Designing a minibinder against a DUF433 domain-containing protein

The target was a DUF433 domain-containing protein from the nematode Panagrellus redivivus, and the sequence used may be just one domain of it. The site was a largely helical surface with adjoining loops, where acidic side chains lay among hydrophobic ones.

Target sequence: MSVIYQNAEDERRSRSVVFKNIRELDSDDAEERHLEDYTTVMDIIRWLGITDDIDVSAVKRTPNRAYIMVTLLSLASKDLLLDRKGWLRTEPRLQDVYIEQARSLAVVENLRRRNDRRR

Starting binder, 64 residues: VERPFRFFRIRGLNKDQRKYAIRLLRGFTAAYAELVASGKREERRELKEAFEEVLERLFEEAEQ

In silico complex, binder last:
């Protein structure tokens, strides 16, 4: 069970990117906040010319509220997105937005263990 | 490649429009996930295109 789950999660993260510096909507309603995050991300992805292969169930803001994780349905779409992320600098409303590859689960767990040391 | 960036903000939607868009996204997400799981790629694309057209129309109506 856990091996299958971890393999599936690692596979999903391998197709994922994080969007940084997308402001969270100032709303008490989590569904409104998700709608804003979804539409912003999809507008950016379409503007970058990536028209398919998005796993829409995996557009989600991280628990620390700093990033939005987006999973592409193919590695080719992820690679193209990362290749085109520099276009963000040409749009004034997106100039502070960054896209980076998501870290693997193993790397995340190792960083958490190091950060969970006392203090 | 020159494509206009459409900046749709839910801030421009009234309460009823937001509720409608949230219901649309919830239903779309569930149906899309099933089409991904079953490998129905053409139906998945058609569903996504239809959803995005409805959502875009909603934002455009709100700007009037």
């Amino acid at each position: 069970m856990s091996v299958i789950y971890q393999n599936a999660e690692d596979e999903r993260r391998s197709r994922s990117v994080v969007f940084k510096n997308i402001r969270e909507l100032d709303s008490d309603d989590a569904e409104e906040r998700h709608l804003e995050d979804y539409t912003t991300v999809m507008d950016i992805i379409r503007w970058l010319g990536i028209t398919d292969d998005i796993d829409v169930s995996a557009v989600k803001r991280t628990p620390n509220r700093a990033y939005i994780m987006v999973t592409l349905l193919s590695l080719a779409s992820k690679d193209l997105l990362l290749d085109r992320k520099g276009w963000l600098r040409t749009e004034p409303r997106l100039q502070d937005v960054y896209i980076e590859q998501a870290r693997s689960l193993a790397v995340v767990e190792n960083l958490r263990r190091r950060n969970d040391r006392r203090r | 490649v020159e494509r206009p960036f459409r900046f749709f903000r839910i801030r421009g939607l009234n309460k009823d429009q937001r509720k409608y868009a949230i219901r649309l996204l919830r239903g779309f997400t569930a149906a899309y996930a099933e089409l991904v799981a079953s490998g129905k790629r053409e139906e998945r694309r058609e569903l996504k295109e239809a959803f995005e057209e409805v959502l875009e129309r909603l934002f455009e109506e709100a700007e009037q």

The structures were all computed rather than measured, so every effect on binding is a prediction.

The binder met the target with an N-terminal loop and two helices. Its loop set F5 against the target's I44, W47 and L94, and I10 against the target's L25 and L35. Its first helix covered the target's L35 and Y38, while its second reached toward the target's D52 and D53. Each trial applied one or two swaps to the working design, the best up to that point, and was judged against it.

The first trial, R44I, gave a variant predicted to bind far worse. In the binder's second helix, R44 had formed a salt bridge with the target's D53 and rested against L73. Isoleucine kept neither contact, and the neighboring bridge from binder R45 to target D52 went too. A short, branched side chain probably lacked the reach for this spot.

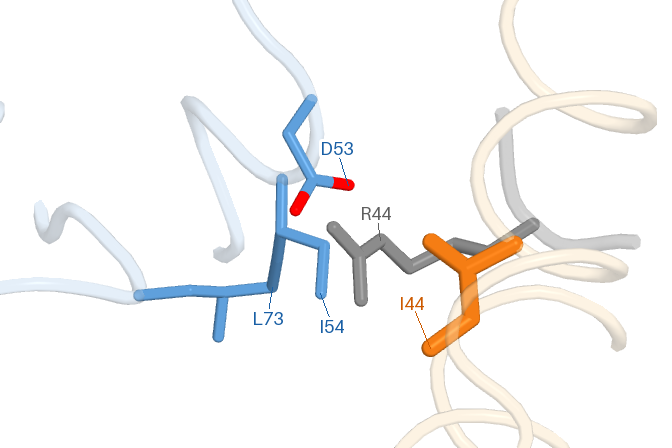
R44I near the target's D53, I54 and L73, with the old side chain gray, the new one orange and target residues blue. Here and below, any dashes link polar atoms that lie close in one sampled model; the text counts only contacts that most of the models share.

With F7M+R18Q in place, the modeled binder fell far behind the working design. In the binder's loop, F7 had leaned on the target's R93, whereas methionine found no lasting partner. In the first helix, glutamine gave up R18's salt bridge to the target's E32 and only grazed the surface. Either loss could have been responsible.

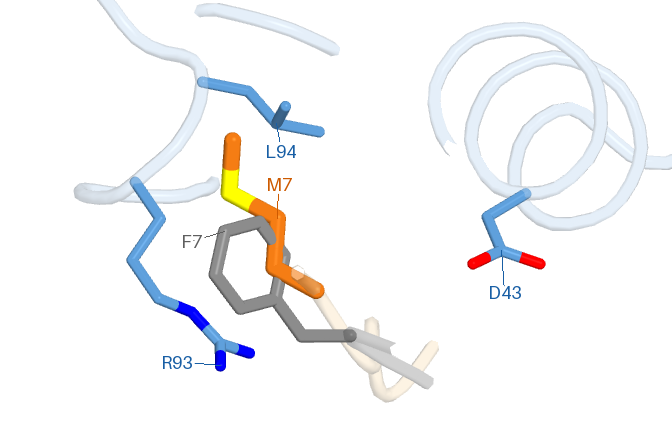
F7M with the target's D43, R93 and L94.

F7R on its own improved predicted binding. Arginine left the target's R93 and lay against T40, hydrogen bonding to it, while binder R3 picked up contacts with the target's W47. A positive, hydrogen-bonding side chain plausibly suited this acidic neighborhood better than phenylalanine. This variant became the working design.

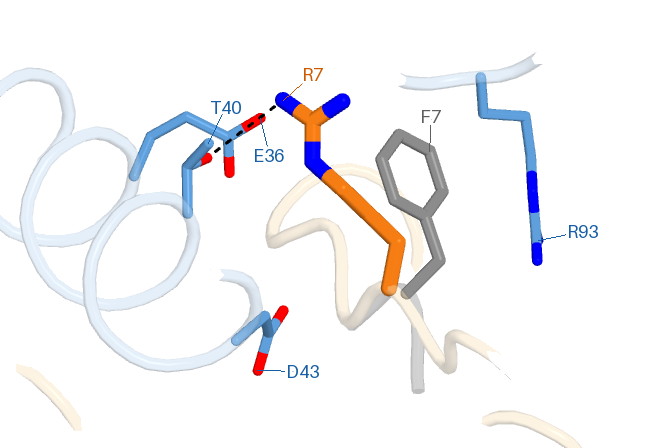
F7R with the target's E36, T40, D43 and R93.

The F8T+R44W variant was expected to bind about equally well and was not kept. Threonine retained the loop's backbone hydrogen bond to the target's D43 and added bonds to T39 and D43. Tryptophan lost R44's salt bridges, by then to the target's D52 and D53, but unlike isoleucine it still reached L73. Bulk may have partly substituted for charge, or gains in the loop may have hidden a cost.

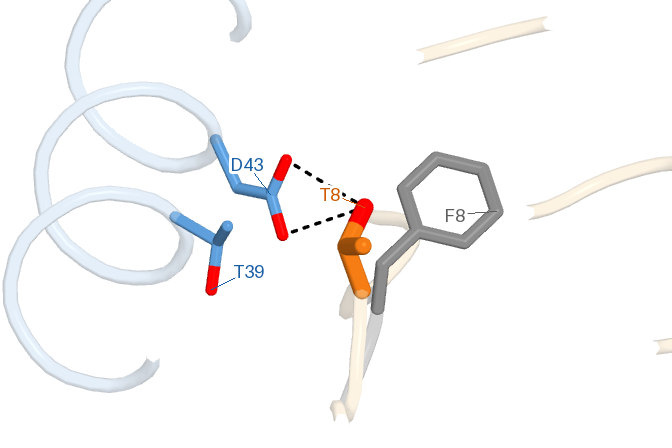
F8T with the target's T39 and D43.

With R26N+R44N, the binder was predicted to do far worse, and it could not be placed reliably on the target. The swaps removed arginines from both helices, R26 having paired with the target's E31 and R44 with D52 and D53. Short, neutral asparagines would be poor substitutes, though the damage could not be divided between them.

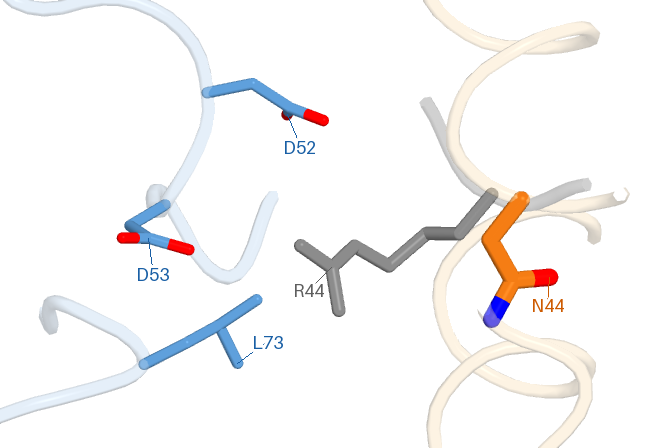
R44N near the target's D52, D53 and L73, with the variant laid onto the earlier design's pose.

Y32L+R45N weakened predicted binding. From the first helix, Y32 had hydrogen bonded to the backbone of the target's I54 and touched V56. Leucine, with no hydroxyl to offer, settled against D55 and L73 instead. In the second helix, asparagine lost R45's bridge to the target's D52, and binder R44 also let go of D53. This end of the interface seemed to miss its polar links.

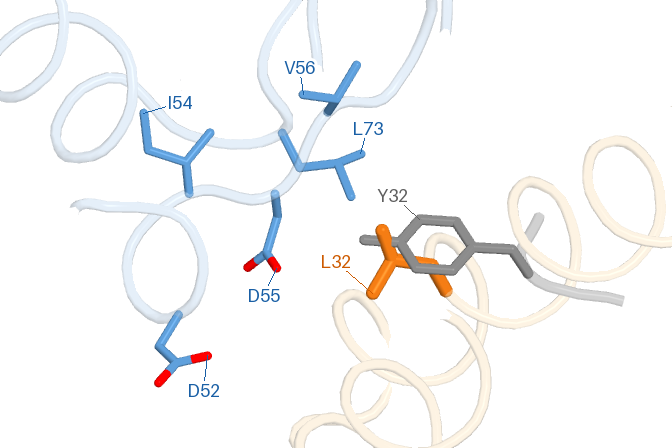
Y32L with the target's D52, I54, D55, V56 and L73.

The I10V+E52L variant was predicted to bind better. Valine gave up contact with the target's E32 but kept L25, L35 and the backbone hydrogen bond to E36. Around it, binder F8 gained a backbone bond to target E36 and binder R9 a bridge to target D43, although R7's bond to target T40 lapsed. In the second helix, E52 had by then only brushed the target's M42 and R46, and leucine lay just as lightly near Y38, M42 and T51. The loop may have seated better, or shedding an acid near an acidic target may have helped. Both swaps entered the working design, in which binder Y32 now bonded to target D55.

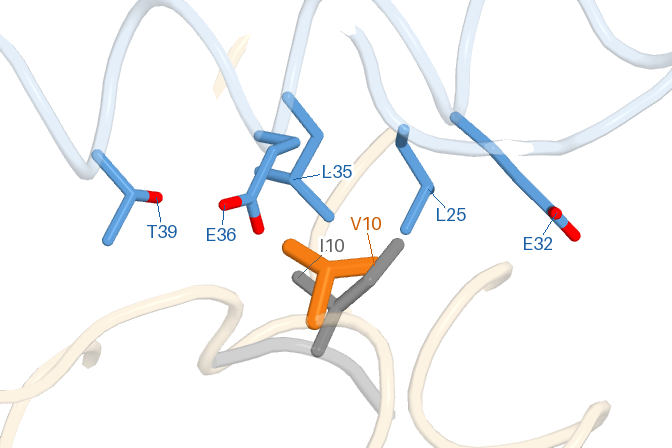
I10V with the target's L25, E32, L35, E36 and T39.

With R26I+K48L in place, the binder lagged far behind in the predictions. R26 had bridged to the target's E31, which isoleucine scarcely reached. In the second helix, K48 had bridged to the target's D55 and hydrogen bonded to the backbone of T51 and I54, whereas leucine merely skimmed Y38. Hydrophobic side chains could replace none of these polar bonds, which likely explains the joint cost.

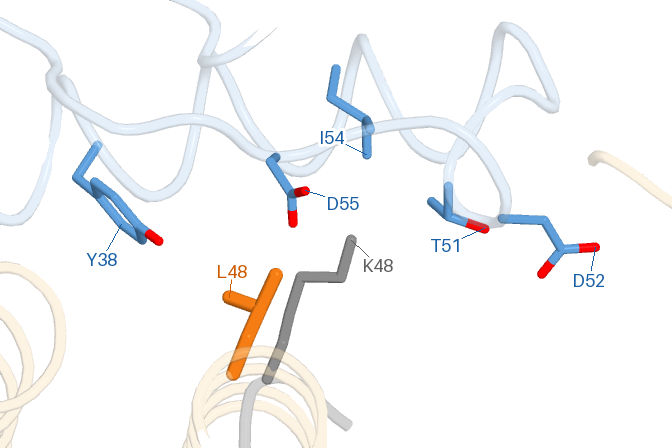
K48L with the target's Y38, T51, D52, I54 and D55.

L25F+K48R lowered predicted affinity. In the binder's first helix, phenylalanine kept leucine's contacts with the target's L35 and Y38 and added H34, but the nearby binder residues A21 and I22 came away from L35. Arginine at 48 retained the bonds to the target's backbone without the bridge to D55. Crowding by the ring and the missing bridge were both possible causes.

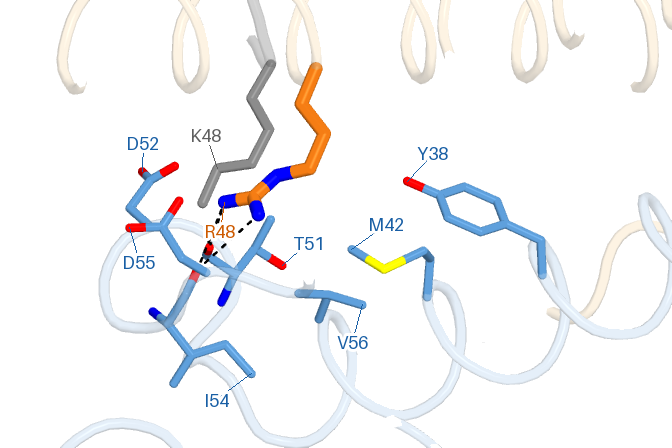
K48R with the target's Y38, M42, T51, D52, I54, D55 and V56.

The V10N+I22R variant was expected to bind far worse, and modeling found no trustworthy arrangement for the complex. V10 in the loop and I22 in the first helix had both touched the target's L35. Bringing an amide and a charge to that hydrophobic contact probably disrupted it, though neither swap was tried alone.

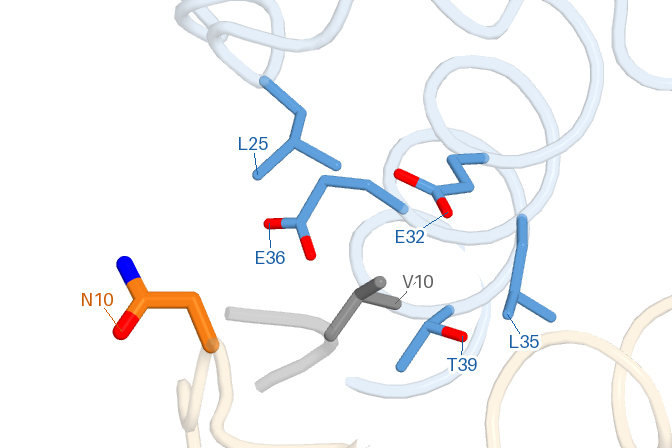
V10N near the target's L25, E32, L35, E36 and T39, with the variant laid onto the earlier design's pose.

With K48R alone, the modeled binder roughly matched the working design, which stayed as it was. Arginine kept the bond to the backbone of the target's T51 and the bridge to D55, lost the bond to I54 and added a bridge to D52. Either long, basic side chain apparently served here. That made L25F the likelier source of the earlier loss, alone or in combination.

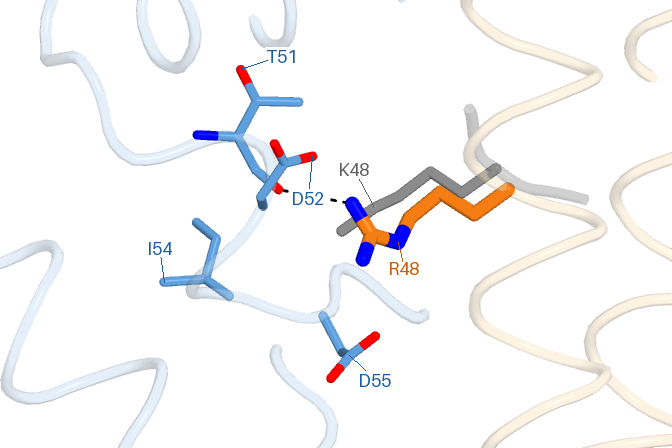
K48R with the target's T51, D52, I54 and D55.

R3Y made little difference to predicted binding and was set aside. Near the binder's N-terminus, R3 had sat close to the like charge of the target's R46. Tyrosine removed that pairing, made a backbone hydrogen bond to the target's W47 and touched G49. These apparent gains brought no clear benefit, perhaps because the end of the loop contributed little.

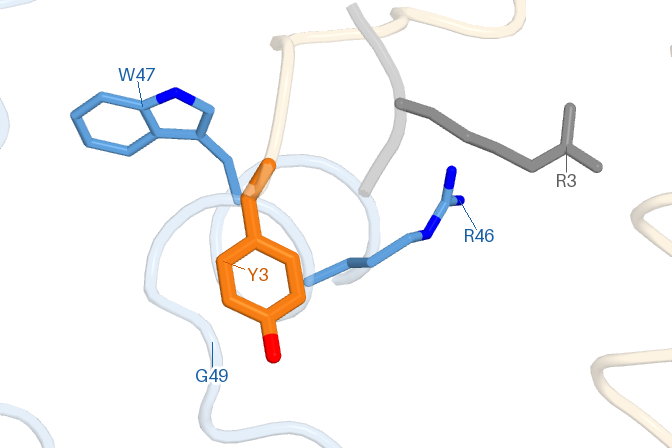
R3Y with the target's R46, W47 and G49, with the old binder laid onto the new pose.

The R18Y variant was computed to bind far worse. Tyrosine still lay against the target's E32 but could not form arginine's salt bridge, and binder F8 lost its backbone bond to target E36. Together with the earlier variant carrying glutamine here, this suggested that position 18 needed the charge and that contact alone was insufficient.

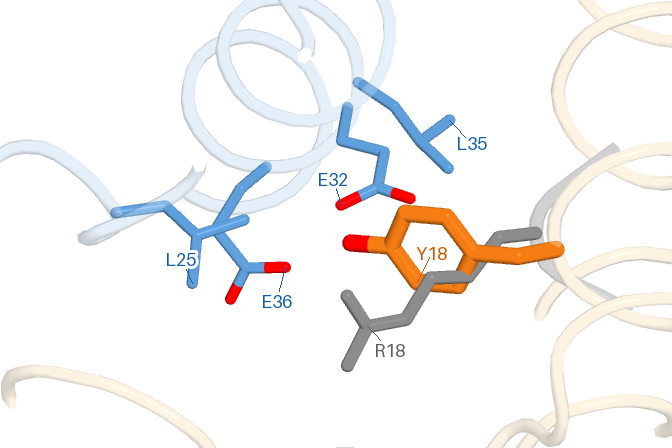
R18Y with the target's L25, E32, L35 and E36.

With L13K in place, the binder was predicted to perform far worse. This loop leucine had only fleetingly touched the target's L35, and lysine made no stable contact, so the direct contacts hardly explain the drop. The loop did shift, with binder V10 leaving target L25 and binder R9 leaving target D43. Leucine may have been supporting its shape.

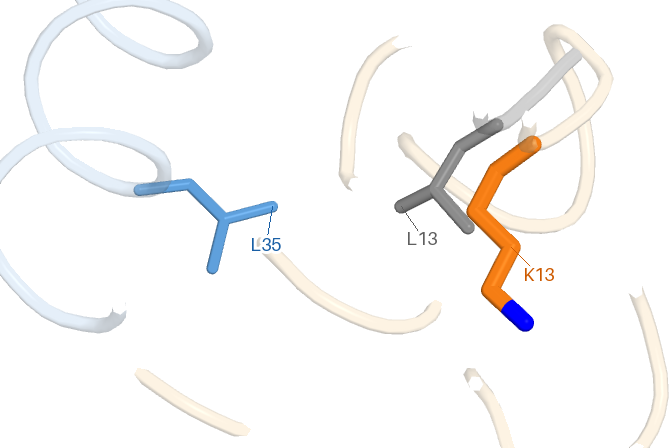
L13K with the target's L35.

V1Y+F51E sharply weakened predicted binding. Neither residue at the binder's first position held on to the target. In the second helix, F51 had lain against the target's Y38, and glutamate kept that contact and even added a hydrogen bond. Replacing an aromatic ring with a charge in hydrophobic surroundings probably cost more than the bond returned, although F51E was not isolated.

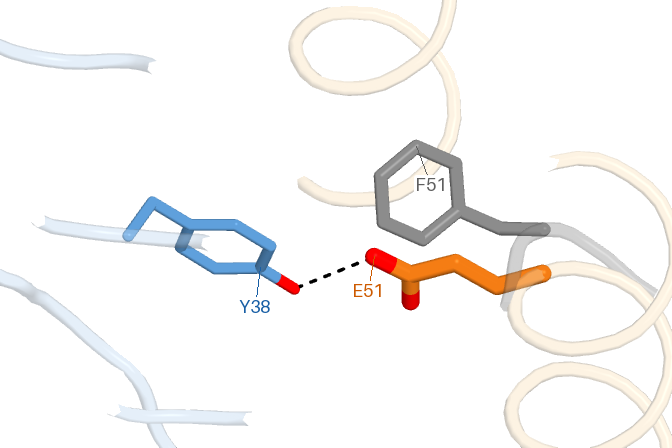
F51E with the target's Y38.

The Y32M+K48D variant was also expected to bind far worse. Methionine lost Y32's hydrogen bond to the target's D55 and moved against S57. Aspartate gave up K48's salt bridge and its bonds to the target's backbone, and put a negative charge beside D55. Between them, the swaps exchanged attraction to that acid for likely repulsion.

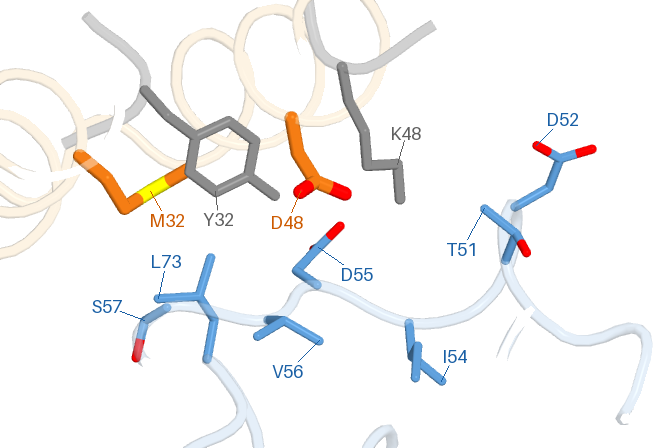
K48D and Y32M with the target's T51, D52, I54, D55, V56, S57 and L73.

With L55D, the binder fared far worse in the predictions and had no dependable placement on the target. L55, in the second helix, had made only glancing contact with the target's T39, too little to explain this. Aspartate favors helices poorly, and it may have disturbed the binder's own packing or been repelled by the acidic site.

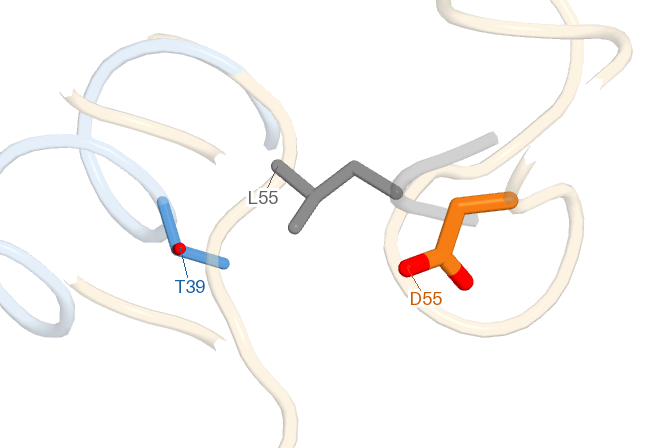
L55D near the target's T39, with the variant laid onto the earlier design's pose.

The best design overall carried F7R+I10V+E52L. It was predicted to bind far better than the starting binder, and its interface was modeled with confidence.

Final binder: VERPFRRFRVRGLNKDQRKYAIRLLRGFTAAYAELVASGKREERRELKEAFLEVLERLFEEAEQ

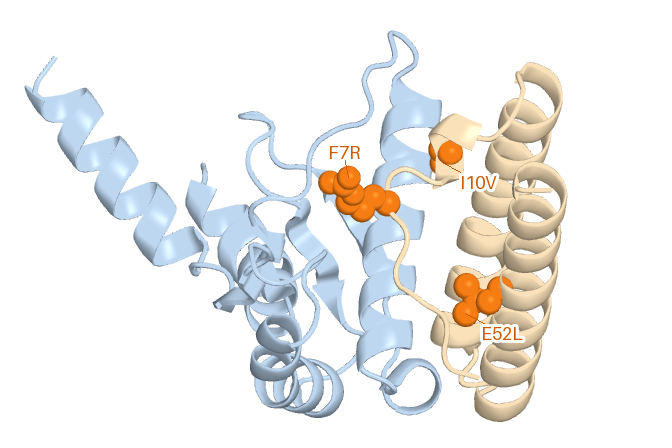
The whole final complex, with the target pale blue, the binder pale orange and the side chains that differ from the start as orange spheres.

For this target, the predictions favor a hydrophobic center bordered by long, basic side chains. Binder V10, A21, I22, L25 and F51 covered the target's L25, L35 and Y38, while the untested F5 occupied the patch around the target's W47. The binder's loop did best with arginine at 7, and with valine at 10 when paired with leucine at 52 in the second helix. Around the edge, the models favor binder R18 against target E32, R26 against E31, and Y32, R44 and lysine or arginine at 48 near the target's D55. The evidence for positions 26 and 32 came only from paired swaps, as did the tolerance for tryptophan at 44.

The predictions argue against removing those basic residues, introducing polar or charged groups into the hydrophobic center, placing an acid near the target's D55, and probably enlarging binder L25. They also favor keeping the binder's L13 and L55, where a charge was very costly even though both leucines hardly met the target.